# Antibody Fv replacements against a Williamsia ArsR/SmtB family transcription factor

The target is an ArsR/SmtB family transcription factor from Williamsia.

Target sequence: METSIPRDVLADFGAALSDPVRAEILLALRFGPSNPSELARRLSVTRQSVTKHLARLSQSGVVVVSSHSGQHQHALADPHFGRLLNDLADMMVAVRPPDTQV

Starting Fv, numbered sequentially along each chain: VH: EVQLQQSGAELVRPGASVKLSCTASGFSSDDHRTHWVKQRPEQGLEWIGRINLRYGITRYAPKFQDKATITADTSSNTAYLQLSSLTSEDTAVYYCTRDDYETYIYFLYWGQGTTLTVSS VL: DIQMTQTTSSLSASLGDRVTISCRASQDIRGYLNWYQQKPDGTVKLLIYYADRLASGVPSRFSGSGSGTDYSLTISNLEQEDIATYFCQQLYSDLWTFGGGTKLEIK

All structures here are computed, and so is every judgment of whether binding rises, falls or holds; nothing is measured.

## VH Arg33 to Ile

The prediction for VH Arg33 to Ile is much weaker binding than the starting design, which remains the current lead. In CDR-H1, Arg33 lies against target Asn86 and Asp90 and forms a salt bridge with the latter. Isoleucine is short and uncharged, so losing that bridge is a likely cause, though the mutant cannot be placed reliably.

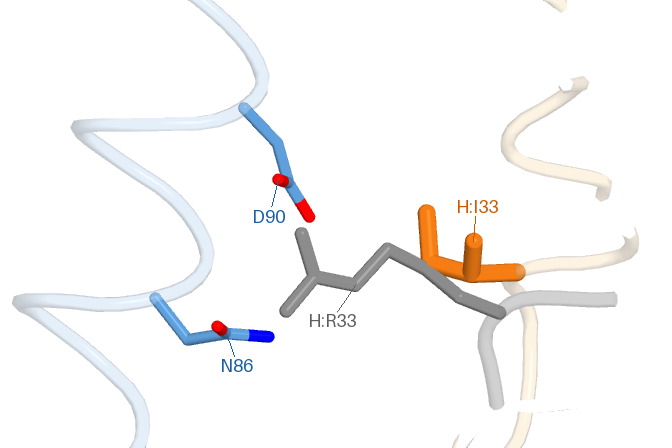
VH Arg33 to Ile near target Asn86 and Asp90, with the old side chain gray, the new one orange and target residues blue. Throughout, dashed lines are the polar contacts of just the one model drawn; only those that persist from model to model count as bonds in the text.

## VH Ile105 to Val

The binder with VH Ile105 to Val is predicted to match the current lead, and is not kept. This CDR-H3 isoleucine only grazes target Phe31, so the smaller valine, which makes no lasting contact, probably gives up little. VH Asp31 also loses its salt bridge to target Arg83, without evident cost.

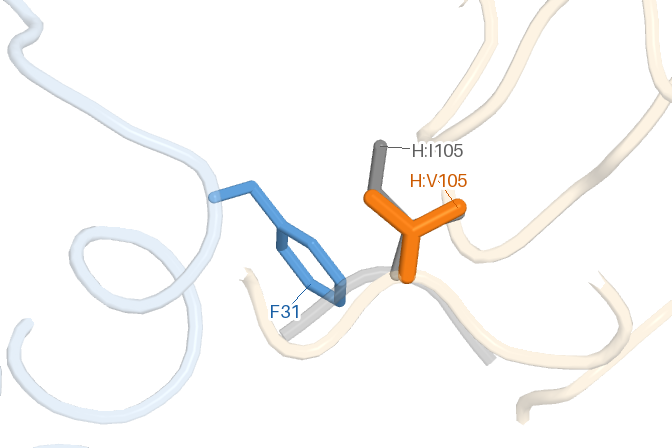
VH Ile105 to Val beside target Phe31.

## VH Tyr104 to Ile and VL Tyr50 to Lys

Together, VH Tyr104 to Ile and VL Tyr50 to Lys make predicted binding much weaker, and are dropped. Tyr104 (CDR-H3) rests on target Arg30, Pro79, Gly82 and Arg83. Tyr50 (CDR-L2) covers target Ala28, Phe31 and Arg42. Two broad rings disappear at once and no dependable pose emerges, so their effects cannot be separated.

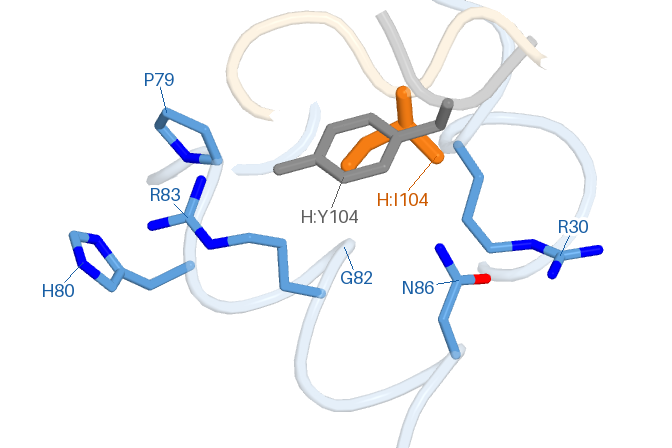
VH Tyr104 to Ile among target Arg30, Pro79, Gly82 and Arg83.

## VL Arg53 to Leu

With VL Arg53 to Leu, binding is expected to be maintained, and the current lead stands. The CDR-L2 arginine bridges to target Glu38 and hydrogen-bonds to the Phe31 backbone, but sits near the like-charged target Arg42. Leucine merely brushes Phe31. Relieved repulsion and a new bridge from VL Asp52 to target Arg41 may offset the losses.

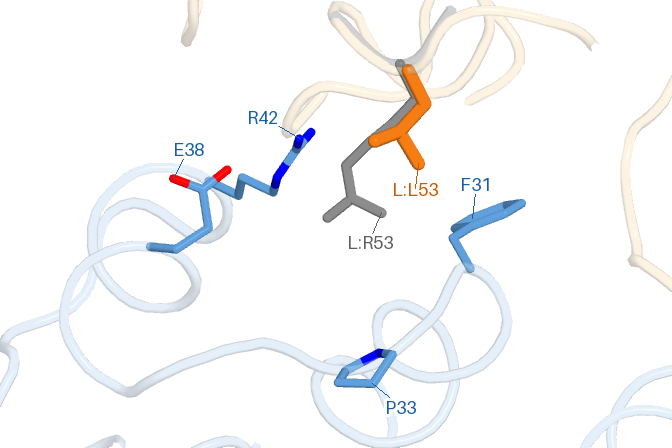
VL Arg53 to Leu near target Phe31, Glu38 and Arg42.

## VL Arg30 to Phe and VL Tyr49 to Leu

VL Arg30 to Phe with VL Tyr49 to Leu is modelled as binding far worse, and is discarded. In CDR-L1, phenylalanine contacts target Arg42 and Leu43 but cannot reproduce the arginine's salt bridge to target Glu24. Framework Leu49 still meets target Phe31, as tyrosine does. The missing bridge is a plausible cause, but is not tested alone.

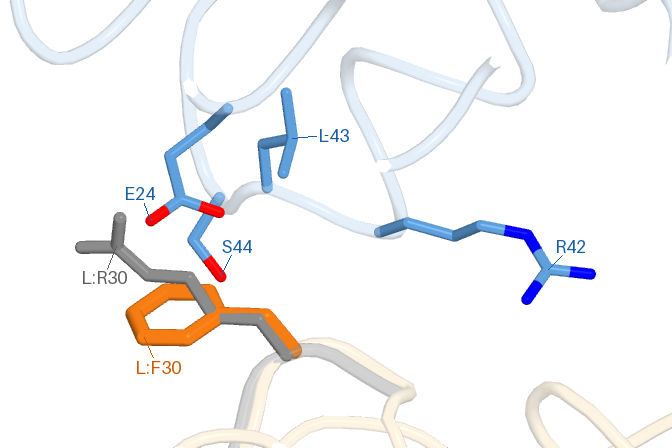
VL Arg30 to Phe near target Glu24, Arg42 and Leu43.

## VH Tyr104 to Arg

After VH Tyr104 to Arg, the binder is predicted to hold on about as tightly as the current lead, which stays. Arginine keeps only the contact with target Arg30, giving up Pro79, Gly82 and Arg83, including a hydrogen bond to the Pro79 backbone. The ring therefore seems dispensable here, despite its wide footprint.

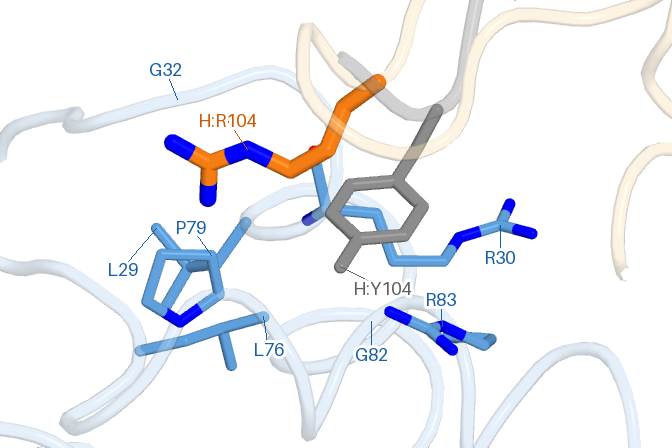
VH Tyr104 to Arg near target Arg30, Pro79, Gly82 and Arg83.

## VL Tyr50 to His

For VL Tyr50 to His, the computed call is weakened binding, so tyrosine stays. Histidine touches target Phe31 and hydrogen-bonds to its backbone, but loses target Ala28 and Arg42. The pose shifts, and the bridge from VH Arg33 to target Asp90 breaks. The larger tyrosine ring may help seat the whole Fv.

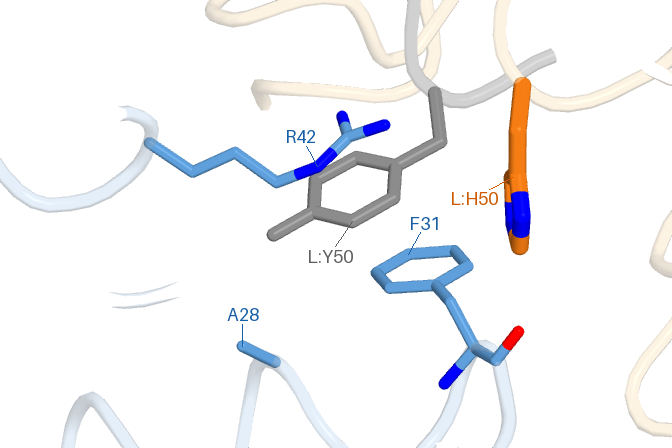
VL Tyr50 to His near target Ala28, Phe31 and Arg42.

## VH His32 to Asn and VH Ile105 to Thr

The binder with VH His32 to Asn and VH Ile105 to Thr is predicted to outbind the current lead, and replaces it. In CDR-H1, Asn32 lightly touches target Arg83 and Asp87, where histidine has no lasting contact. Thr105 settles against target Arg30 and Phe31, and VH Thr103 gains a backbone hydrogen bond to target Asn86. Smaller polar side chains may let the loops fit more closely, though neither replacement can be credited alone.

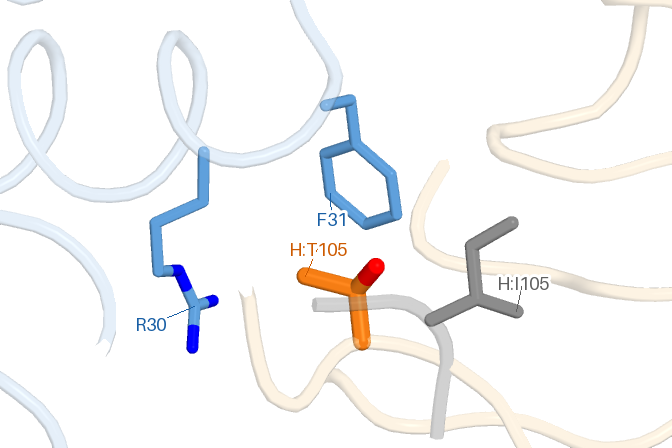
VH Ile105 to Thr beside target Arg30 and Phe31.

## VH Tyr104 to Arg and VL Tyr32 to Lys

VH Tyr104 to Arg plus VL Tyr32 to Lys makes computed binding far weaker, and neither is kept. Arg104 trades target Arg83 for a salt bridge to target Asp87. In CDR-L1, Lys32 bridges to target Glu24 but loses the tyrosine's contacts with target Ala28 and Phe31. Arg104 was tolerated in the starting design, which tentatively points to the lost VL ring.

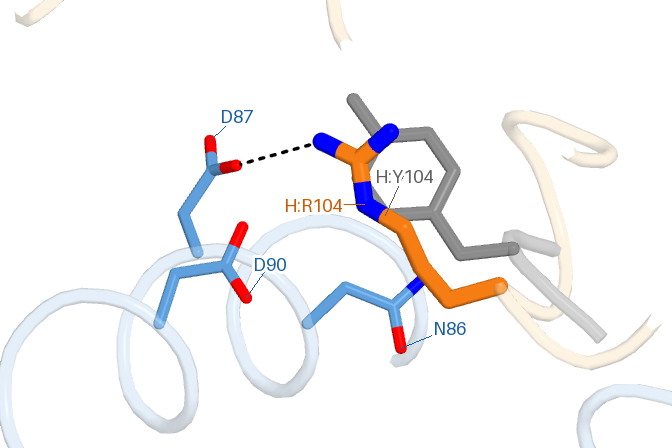
VH Tyr104 to Arg near target Asn86, Asp87 and Asp90, with the old binder laid onto the new pose.

## VH Tyr104 to Arg and VL Tyr50 to Lys

With VH Tyr104 to Arg and VL Tyr50 to Lys, predicted binding is sharply reduced, so the current lead is retained. In that lead, Tyr104 contacts target Arg83 and Asn86, while Tyr50 still spans target Ala28, Phe31 and Arg42. The mutant has no trustworthy pose. Lys50 is suspect, since it would replace a ring with positive charge beside Arg42.

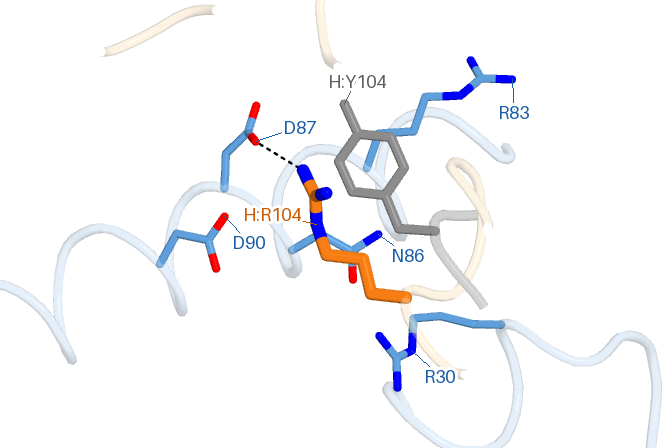
VH Tyr104 to Arg near target Arg83, Asn86 and Asp87.

## VL Tyr49 to Ile and VL Asp52 to Thr

VL Tyr49 to Ile with VL Asp52 to Thr is expected to bind worse, and is set aside. Ile49 hardly reaches target Phe31. In CDR-L2, Thr52 reduces a salt bridge with target Arg42 to a hydrogen bond, while removing a negative charge near target Glu38. The lost bridge and looser packing may outweigh that relief.

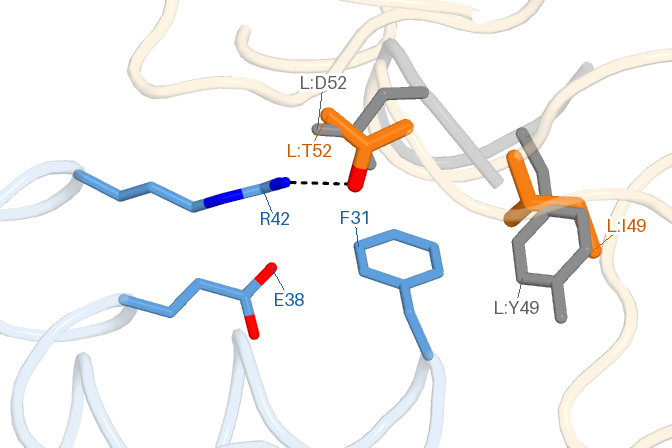
VL Asp52 to Thr and VL Tyr49 to Ile near target Phe31, Glu38 and Arg42.

## VH Tyr55 to His and VL Tyr49 to Leu

After VH Tyr55 to His and VL Tyr49 to Leu, the binder is predicted to hold more loosely than the current lead, which stays. In CDR-H2, His55 keeps target Met91 but moves from target Asp87 to Asp90. Leu49 loses touch with target Phe31, and VH Arg59 leaves target Val93. Reduced packing in either chain could be responsible.

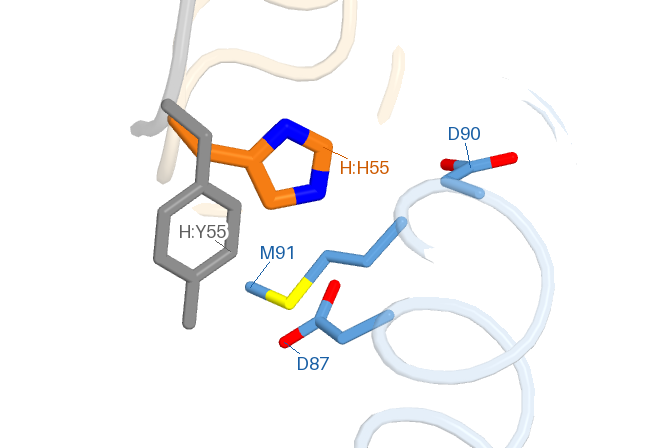
VH Tyr55 to His near target Asp87, Asp90 and Met91.

## VH Glu102 to Ser

The predicted result of VH Glu102 to Ser is unchanged binding, and it is not adopted. The CDR-H3 glutamate rests against target Pro79 without a salt bridge, and the shorter serine only skims it. Neighbouring loop contacts rearrange, but the charge appears to contribute little.

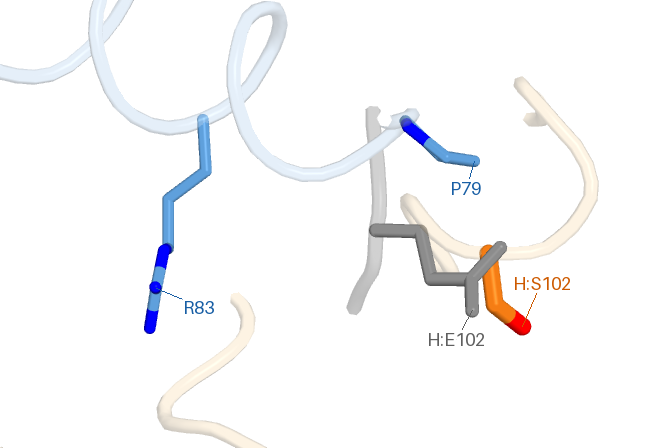
VH Glu102 to Ser near target Pro79 and Arg83.

## VH Arg59 to Ile and VL Tyr49 to Gly

The binder with VH Arg59 to Ile and VL Tyr49 to Gly is computed to match the current lead, which is kept. In CDR-H2, isoleucine preserves the contact with target Val93, suggesting that nonpolar surface suffices there. Gly49 gives up target Phe31, so that ring contact seems optional in this pairing.

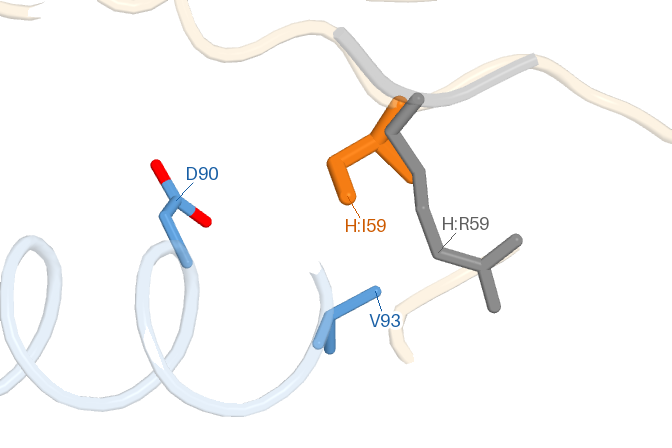
VH Arg59 to Ile near target Asp90 and Val93.

## VH Arg59 to Glu and VH Tyr101 to Phe

VH Arg59 to Glu plus VH Tyr101 to Phe makes predicted binding weaker, and both are dropped. Glu59 leaves target Val93 and puts negative charge near target Asp90. In CDR-H3, Phe101 contacts target Arg83 and Asn86 but, lacking a hydroxyl, loses the hydrogen bond to Arg83. Either the repulsion or the missing bond could account for the result.

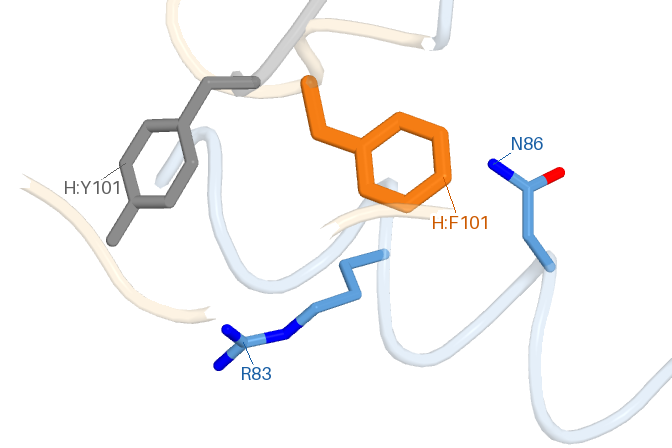
VH Tyr101 to Phe near target Arg83 and Asn86, with the old binder laid onto the new pose.

## VH Ile57 to Val and VL Arg30 to Ile

With VH Ile57 to Val and VL Arg30 to Ile, binding is expected to fall steeply, and the current lead stands. Ile57 (CDR-H2) sits against target Asp90, Met91 and Ala94, which valine may fill less well. Ile30 cannot bridge to target Glu24, echoing the earlier Phe30 mutant. No reliable pose is available to confirm either explanation.

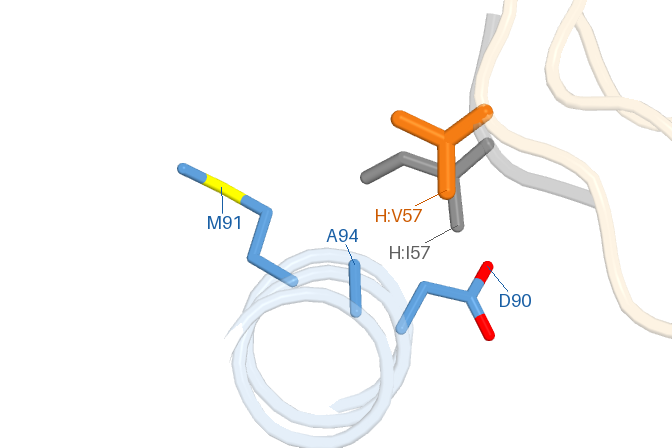
VH Ile57 to Val near target Asp90, Met91 and Ala94, with the mutant laid onto the earlier design's pose.

## VH Thr103 to Gly

VH Thr103 to Gly is modelled as binding better, and becomes the current lead. The CDR-H3 threonine contacts target Arg30 and makes a backbone hydrogen bond to target Asn86, whereas glycine just grazes target Pro79. These local losses do not explain the gain. Glycine's flexibility may let the loop resettle, since VH Asp100 now forms a salt bridge with target Arg83.

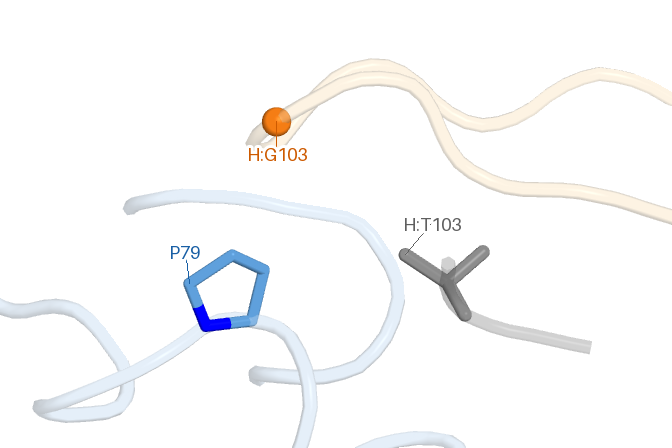
VH Thr103 to Gly near target Pro79, with the old binder laid onto the new pose.

## VH Ser28 to Asp and VL Leu95 to Pro

After VH Ser28 to Asp and VL Leu95 to Pro, the predicted hold is looser than the current lead's, so both are dropped. Ser28 (CDR-H1) hydrogen-bonds to target Arg83, but aspartate makes no lasting contact despite its complementary charge. Neither residue at VL position 95 steadily touches the target, though proline could reshape CDR-L3.

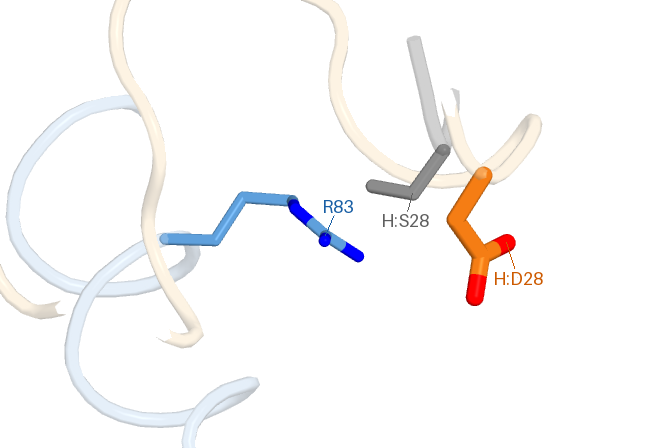
VH Ser28 to Asp near target Arg83.

## The resulting design

The best design overall carries VH His32 to Asn, Thr103 to Gly and Ile105 to Thr. It is predicted to bind better than the start, with moderate confidence in the modelled interface.

Final Fv: VH: EVQLQQSGAELVRPGASVKLSCTASGFSSDDNRTHWVKQRPEQGLEWIGRINLRYGITRYAPKFQDKATITADTSSNTAYLQLSSLTSEDTAVYYCTRDDYEGYTYFLYWGQGTTLTVSS VL: DIQMTQTTSSLSASLGDRVTISCRASQDIRGYLNWYQQKPDGTVKLLIYYADRLASGVPSRFSGSGSGTDYSLTISNLEQEDIATYFCQQLYSDLWTFGGGTKLEIK

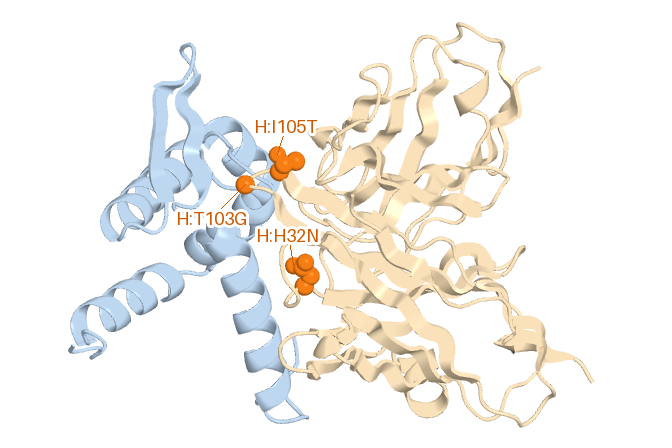
The whole final complex, with the target pale blue, the binder pale orange and side chains that differ from the start as orange spheres.

## What the predictions favor

On the VH side, the predictions favor positive charge facing target Asp90, supplied by VH Arg33 and Arg50, and nonpolar contact with target Met91, Val93 and Ala94. Target Arg83 takes a hydrogen bond from VH Ser28, a salt bridge from VH Asp100 and the ring of VH Tyr101. Glycine is preferred at VH 103, as is the pairing of VH Asn32 and Thr105.

On the VL side, they favor tyrosine at position 50 over target Ala28, Phe31 and Arg42. Paired replacements suggest also keeping VL Tyr32 on target Phe31, VL Arg30 opposite target Glu24 and VL Asp52 opposite target Arg42.

VH 102, VH 104 and VL 53 each tolerate a substantial change. The predictions argue against removing VH Arg33 or shrinking VL Tyr50 and, less certainly, against placing like charges beside target Asp90 or Arg42.